Heavy and light chain mutations against a DUF6520 family protein

The target was a DUF6520 family protein from Empedobacter, with this sequence: MKTNFKQIILPAVIIMMGTGAAFATNQAKQNESKLAIVPGYIYNTELKSCEEVRMCSTEGNEICTLNDLPTGQQVFDLNNPGEFNTCSTILFKP
The binder was an antibody Fv, numbered sequentially along each chain, and its first parent sequence was: VH: QVQLVESGGGLVQPGGSLRLSCAASGFEFRYRSMSWVRQAPGKGLEWVSAIESDGDNTYYADSVKGRFTISRDNSKNTLYLQMNSLRAEDTAVYYCARIVKLLRGRIPTLVWGQGTLVTVSS VL: QSALTQPASVSGSPGQSITISCTGTSSDIGGYDNVSWYQQHPGKAPKLMIYGVSRRPSGVSNRFSGSKSGNTASLTISGLQAGDEADYYCSSYVYSEKKFVFGTGTKVEIK

Predicted structure:
Amino acid sequence: MKTNFKQIILPAVIIMMGTGAAFATNQAKQNESKLAIVPGYIYNTELKSCEEVRMCSTEGNEICTLNDLPTGQQVFDLNNPGEFNTCSTILFKP
Amino acid sequence: QVQLVESGGGLVQPGGSLRLSCAASGFEFRYRSMSWVRQAPGKGLEWVSAIESDGDNTYYADSVKGRFTISRDNSKNTLYLQMNSLRAEDTAVYYCARIVKLLRGRIPTLVWGQGTLVTVSS
Amino acid sequence: QSALTQPASVSGSPGQSITISCTGTSSDIGGYDNVSWYQQHPGKAPKLMIYGVSRRPSGVSNRFSGSKSGNTASLTISGLQAGDEADYYCSSYVYSEKKFVFGTGTKVEIK
């Protein structure tokens, strides 16, 4: 019975989260991980996709840049979880 | 404009040692995981080793574990492979590769250097 | 770690389409969308042709397409040209071991 439920969420959620236990764990981790340090991205023109390049913070006073300087190439979060070719959501220096 | 240039290959006797270098440019080396992949003459590709950006987390194929050591110097934008206790079967072209992480790290893929030949022979 | 299984060779005539298979397990190809394909001409480094099962980098012709079903990934080359003669390798990533795995390689021949 529960195996069919796992198939329903198979594409991204199961791969990213695993089983139904992973679903419960994901909700428990919501307050710890999603408010702090996350992967940051720049658009890779060769691959036509946002490439993870460093870790950034979801909070802060200074923008996340590739070289830690305010004049450096800005590093962003993905705009949408399922869309990997647009990354312009602002992130901050960790 | 990304470039990976391997050096340090050559002829070495069985049981000997050799250190390979990979000079990186055109990207922020200090934030990127790196890998070594090899190809014996006339054979397929074999993954050898990987190292995370901080240099602390390293991974090895079973065939080289205990004999090879991957390392990096982020201040010099250089990846290294120390190869000890070399055997004839280690004869290969060794490629440096940059690991490109897409989809929040769920699609790691490789972008390759030019390769350097290591020959282990009496 | 066992290599992913590919046919040793595949051949076709100019202008035809061919498909190269790459079979692994639920721990690699079957479990995740992390398949890449590399083209290698003699004496040259591998070149990335497909990543993420089906995505093409800039400069890679749309004659190259990728897909997967279950534990088998496929690379299809349509409109075969002489420049397509090369060795082709699939790869995947084994997350539990943080290791890459390569296919056994396929030589594409144009008759």
Every structure and every binding effect described here was computed, not measured in a laboratory.

The first design joined two mutations, heavy Y31R/K101H, one in CDR-H1 and one in CDR-H3. The Y31R/K101H form of the binder was predicted to grip the target less tightly, so the parent sequence stayed as it was. Y31R swapped an aromatic ring for a positive charge, while K101H swapped a long, charged chain for a shorter, mostly neutral ring. Neither the parent nor the design gave a binding pose that could be trusted, so the contacts offered no reason, and the two mutations could not be told apart.

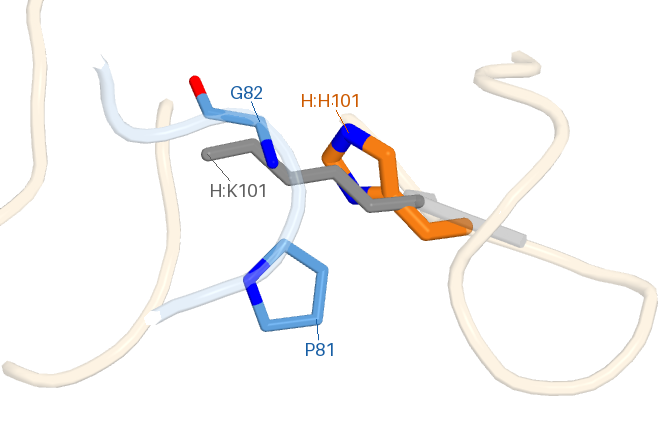
Heavy K101H, with the old side chain gray, the new one orange and target residues P81 and G82 blue; the old binder is laid onto the new pose. Each close-up shows one of several predicted models, with close polar atoms joined by dashes; the description keeps to bonds found in a majority of the models.

The next design carried light Y51R, a framework mutation just before CDR-L2. Looking at Y51R, the predicted binding verdict was unfavorable, and the mutation was dropped. It replaced a large aromatic side chain, able to both pack and hydrogen bond, with a long, positively charged one. The pose remained unreliable on both sides of the change, so what Y51 had been doing at the interface could not yet be said.

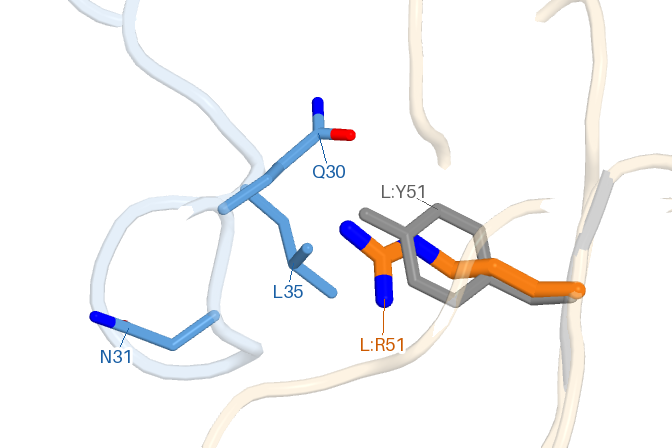
Light Y51R, drawn with target residues Q30, N31 and L35; the old binder is laid onto the new pose.

Light S58E came next, in CDR-L2. With S58E, the hold of the binder on the target was predicted to loosen, and the parent sequence was kept. A small, neutral, polar side chain had become a larger one with a negative charge. Again there was no dependable pose before or after, so the contacts could not explain the loss.

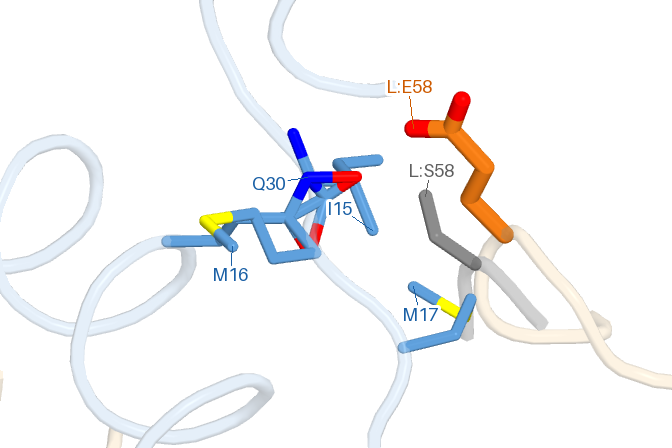
Light S58E, drawn with target residues I15, M16, M17 and Q30; the old binder is laid onto the new pose.

Heavy R104K, in CDR-H3, was a conservative mutation: one positively charged side chain for another. On this target it was a probable impairment by prediction, and it was not carried forward. Since the charge was kept, loss of charge could not be the reason. Arginine has a broader, flatter charged group than lysine, which may have mattered, but no trustworthy pose was available to check this.

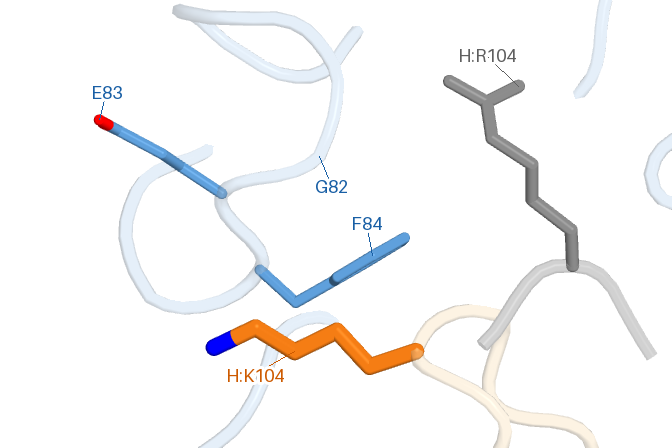
Heavy R104K, drawn with target residues G82, E83 and F84; the old binder is laid onto the new pose.

In CDR-H2, heavy N57S exchanged asparagine for the smaller serine, both polar and uncharged. The affinity flag for N57S was predicted to point up, and the mutation was carried forward into a new parent sequence. Serine 57 made no lasting contact with the target, so its own contacts did not explain the gain. From this parent onward, though, the model gave a pose in which the contacts of other residues could be read.

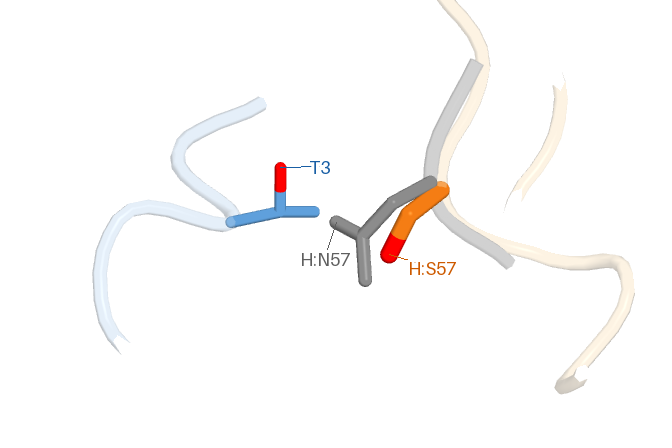
Heavy N57S, drawn with target residue T3; the old binder is laid onto the new pose.

Heavy V100L then added a little bulk in CDR-H3. The V100L form was predicted to grip the target less tightly, and the parent sequence stood. In the parent, V100 packed against the target's L47 and E51. With leucine there, the model no longer settled on a reliable pose. Both side chains are hydrophobic, so the likelier reason is size: the larger leucine may not have fitted where valine did.

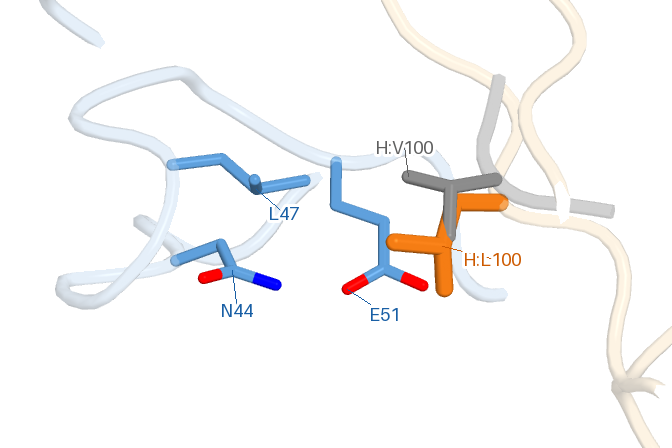
Heavy V100L, drawn with target residues N44, L47 and E51.

Another design combined heavy Y59N in CDR-H2 with heavy R104K in CDR-H3. Looking at Y59N/R104K, the predicted verdict was strongly unfavorable, and neither mutation was kept. Y59 had no lasting contact with the target, whereas R104 formed a salt bridge with the target's D77 and packed on its L78. The design lost its dependable pose. Lysine could in principle still pair with D77, so arginine's larger charged group may have been what suited this site. R104K alone had also been predicted to weaken binding in the first parent, but Y59N was never tried alone, so its share is unknown.

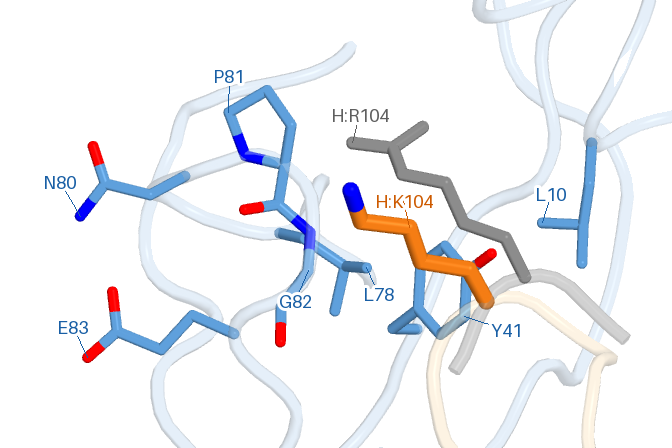
Heavy R104K from the Y59N/R104K design, drawn with target residues L10, Y41, L78, N80, P81, G82 and E83; the variant is laid onto the earlier pose.

Heavy K101H returned, this time without a partner. With K101H, the hold of the binder on the target was predicted to loosen greatly, and the parent sequence was retained. K101 had packed on the target's E52, and the two residues shared a hydrogen bond between their backbones. No reliable pose survived the mutation. Histidine is shorter than lysine and mostly uncharged, so it probably made a poorer partner for the negative E52.

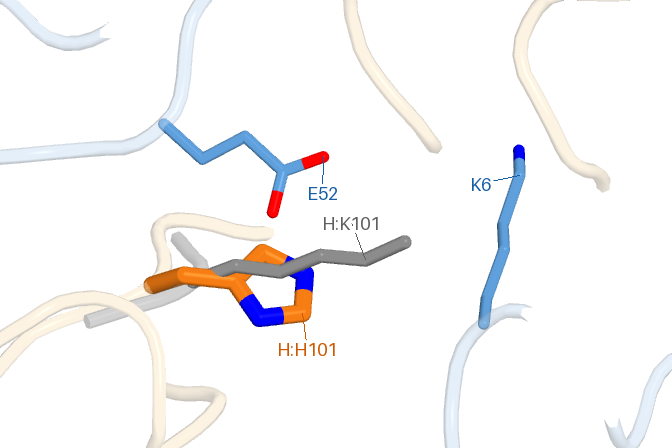
Heavy K101H, drawn with target residues K6 and E52; the variant is laid onto the earlier pose.

Two light chain mutations were then made together: Y51L, in the framework, and R55K, in CDR-L2. On this target Y51L/R55K was a probable improvement by prediction, and both became part of the parent sequence. Y51 had packed on the target's L47 and hydrogen bonded to its backbone; L51 kept only slight contact with L47 and S49. R55 had packed on F84. K55 still did so, and also packed on K48, while its side chain hydrogen bonded to the backbone of K48 and to N85. The pose shifted as well, moving heavy L102 from L47 to F84. The new polar contacts of K55 may account for the gain, but the two mutations were not separated.

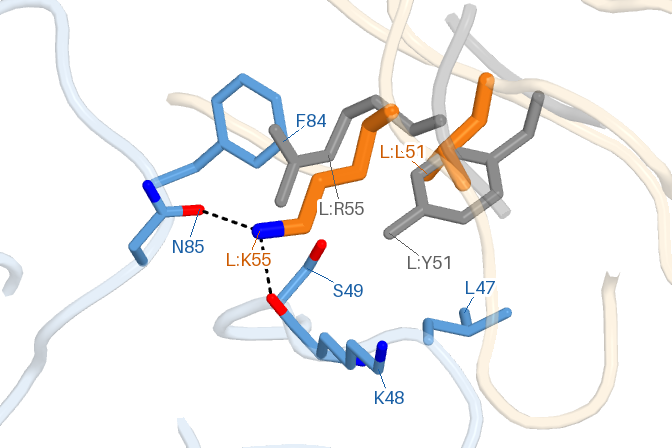
Light Y51L and R55K, drawn with target residues L47, K48, S49, F84 and N85.

Heavy P108A, near the end of CDR-H3, replaced proline with the smaller alanine. The affinity flag for P108A was predicted to point up by a wide margin, and the mutation joined the parent sequence. Neither P108 nor A108 had a lasting contact with the target. Heavy L102 even gave up its packing on S49 and E51, though it still packed on F84. The contacts therefore do not explain this large predicted gain.

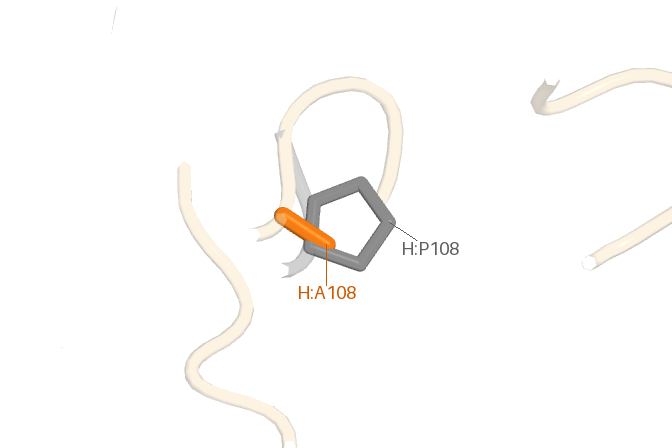
Heavy P108A, with no target residue close enough to be drawn.

Heavy L103F put an aromatic ring in the middle of CDR-H3. The L103F form was predicted to grip the target less tightly, and the parent sequence was kept. L103 had packed on the target's G82 and E83; F103 kept G82 but exchanged E83 for F84. Elsewhere, heavy L102 gained packing on S49 and E51, and heavy R104 gained packing on L78. These additions did not bring a better prediction, perhaps because the bulkier ring suited this spot less well.

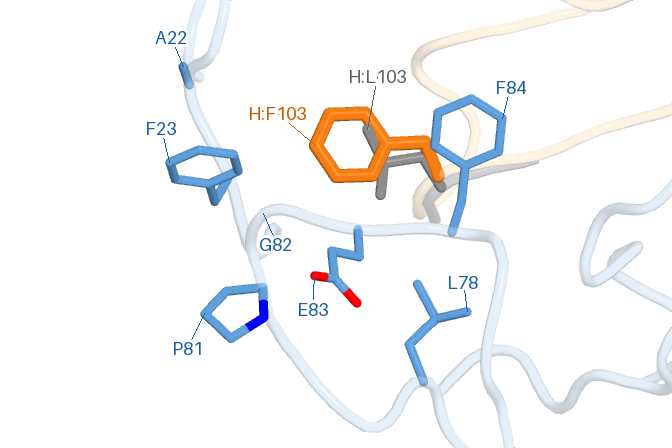
Heavy L103F, drawn with target residues A22, F23, L78, P81, G82, E83 and F84; the old binder is laid onto the new pose.

Light Y32G, in CDR-L1, removed a whole aromatic side chain. Looking at Y32G, the predicted binding verdict was neutral, and the parent sequence was left unchanged. Neither tyrosine nor glycine held a lasting contact with the target, which fits the lack of any clear effect.

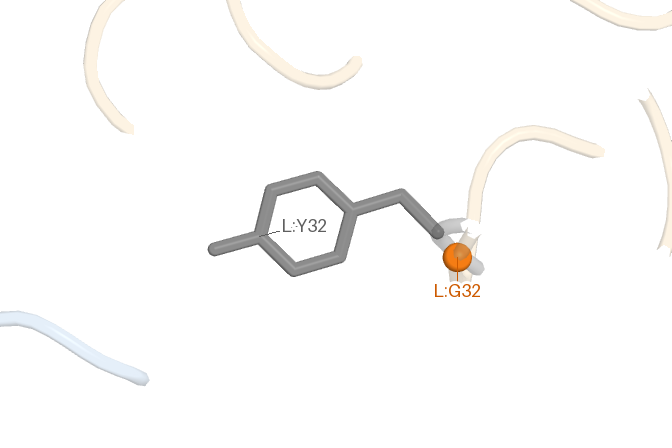
Light Y32G, with no target residue close enough to be drawn.

Heavy D54S, in CDR-H2, exchanged a negatively charged side chain for a small neutral one. With D54S, the hold of the binder on the target was predicted to loosen, and the mutation was set aside. Position 54 had no lasting contact with the target in either form, so the contacts leave this result unexplained.

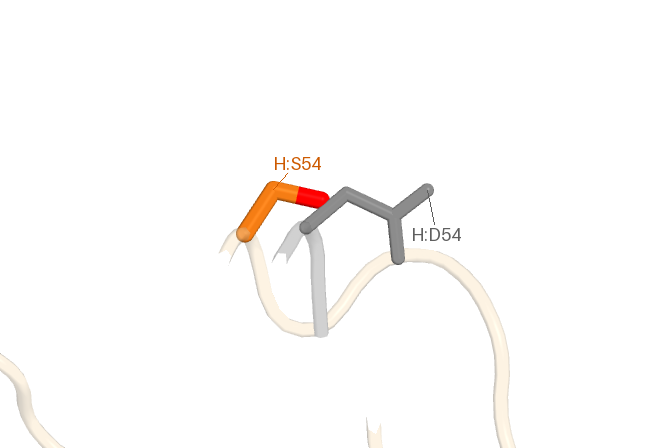
Heavy D54S, with no target residue close enough to be drawn.

Heavy L103G went back to the middle of CDR-H3 and took the side chain away. On this target it was a probable impairment by prediction, so leucine stayed. In place of the packing on G82 and E83, G103 made only light contact with Y41, C50, L78 and F84. Heavy Y31 lost its packing on V53, and light K55 lost its contacts with K48 while gaining a hydrogen bond to S49. Heavy L102 again gained packing on S49 and E51. The likely reason is that glycine has no side chain with which to fill the space leucine occupied.

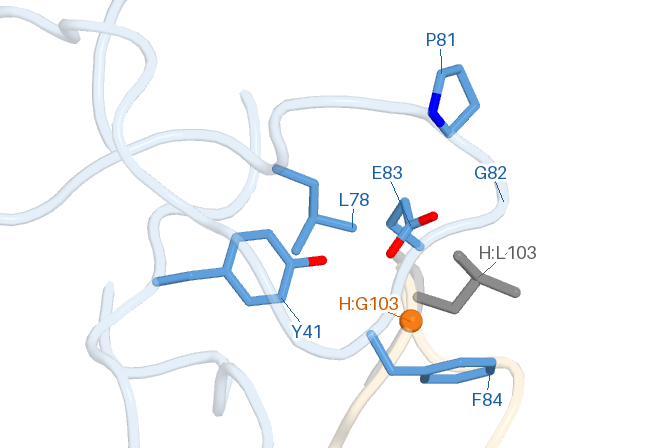
Heavy L103G, drawn with target residues Y41, L78, P81, G82, E83 and F84.

Heavy L103M tested a flexible hydrophobic side chain of similar size at the same position. The affinity flag for L103M was predicted to stay flat, and the parent sequence was not changed. M103 kept the packing on G82 and E83 and added F84. Its similar size and hydrophobic character probably explain why it did about as well as leucine.

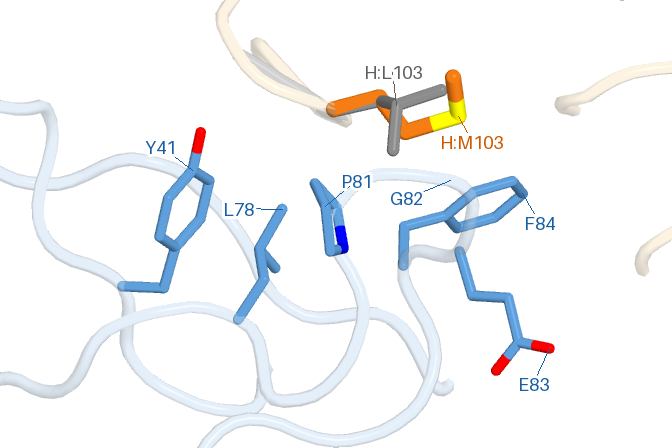
Heavy L103M, drawn with target residues Y41, L78, P81, G82, E83 and F84.

Heavy L102S, also in CDR-H3, replaced a hydrophobic side chain with a small polar one. The L102S form was predicted to grip the target far less tightly, and the parent sequence stood. L102 had packed on the target's F84; with serine, no dependable pose remained. Serine is probably too small and too polar to replace that hydrophobic contact.

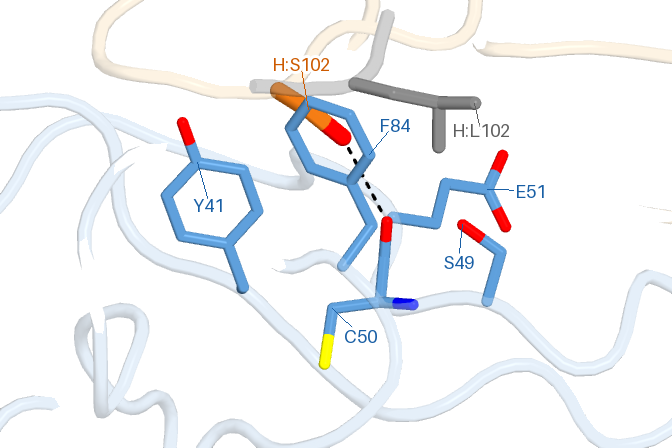
Heavy L102S, drawn with target residues Y41, S49, C50, E51 and F84.

The best design overall was therefore the parent sequence carrying heavy N57S/P108A and light Y51L/R55K, predicted to bind far better than the starting antibody and with a confident modelled interface: VH: QVQLVESGGGLVQPGGSLRLSCAASGFEFRYRSMSWVRQAPGKGLEWVSAIESDGDSTYYADSVKGRFTISRDNSKNTLYLQMNSLRAEDTAVYYCARIVKLLRGRIATLVWGQGTLVTVSS VL: QSALTQPASVSGSPGQSITISCTGTSSDIGGYDNVSWYQQHPGKAPKLMILGVSKRPSGVSNRFSGSKSGNTASLTISGLQAGDEADYYCSSYVYSEKKFVFGTGTKVEIK

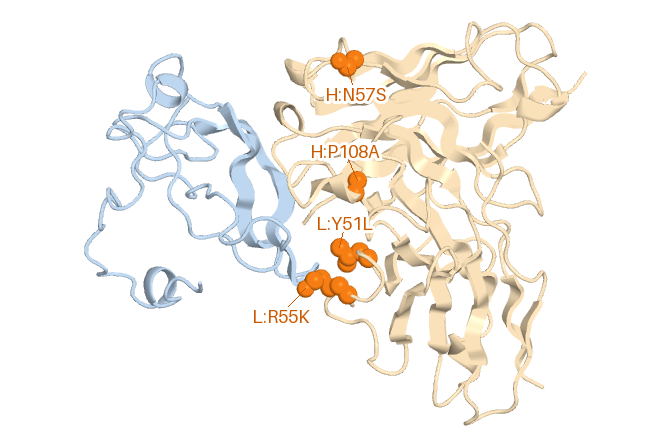
The whole final complex, with the target pale blue, the binder pale orange and the side chains that differ from the start shown as orange spheres.

For this target, the predictions favor an interface carried largely by CDR-H3. Heavy position 100 favored valine, packed on L47 and E51, over the larger leucine. Position 101 favored lysine beside the acidic E52. Position 102 favored a hydrophobic side chain against F84, and serine is best avoided there. Position 103 favored a medium-sized hydrophobic residue, leucine or methionine, over either phenylalanine or glycine. Position 104 favored arginine, which formed a salt bridge with D77 while its backbone hydrogen bonded to Y41; lysine did worse both times, though once alongside Y59N.

Around this loop, heavy R32 and R98 both formed salt bridges with E51, so positive charge looks well suited there, although neither position was tested. In the light chain, K55 reached K48, F84 and N85, but its benefit was never separated from that of Y51L. S58 hydrogen bonded through its side chain to the backbone of T45, and also met E46, where an added negative charge would probably be unwelcome; S58E did do worse, though without a readable pose.

Contacts were not the whole story. Heavy N57S and P108A were predicted to help, and D54S to hurt, at positions that did not hold the target, while light Y32 could be cut back to glycine with little predicted effect. The predictions thus favor keeping the CDR-H3 contacts intact, matching positive side chains to the target's acidic residues, and testing positions away from the interface instead of assuming they are silent.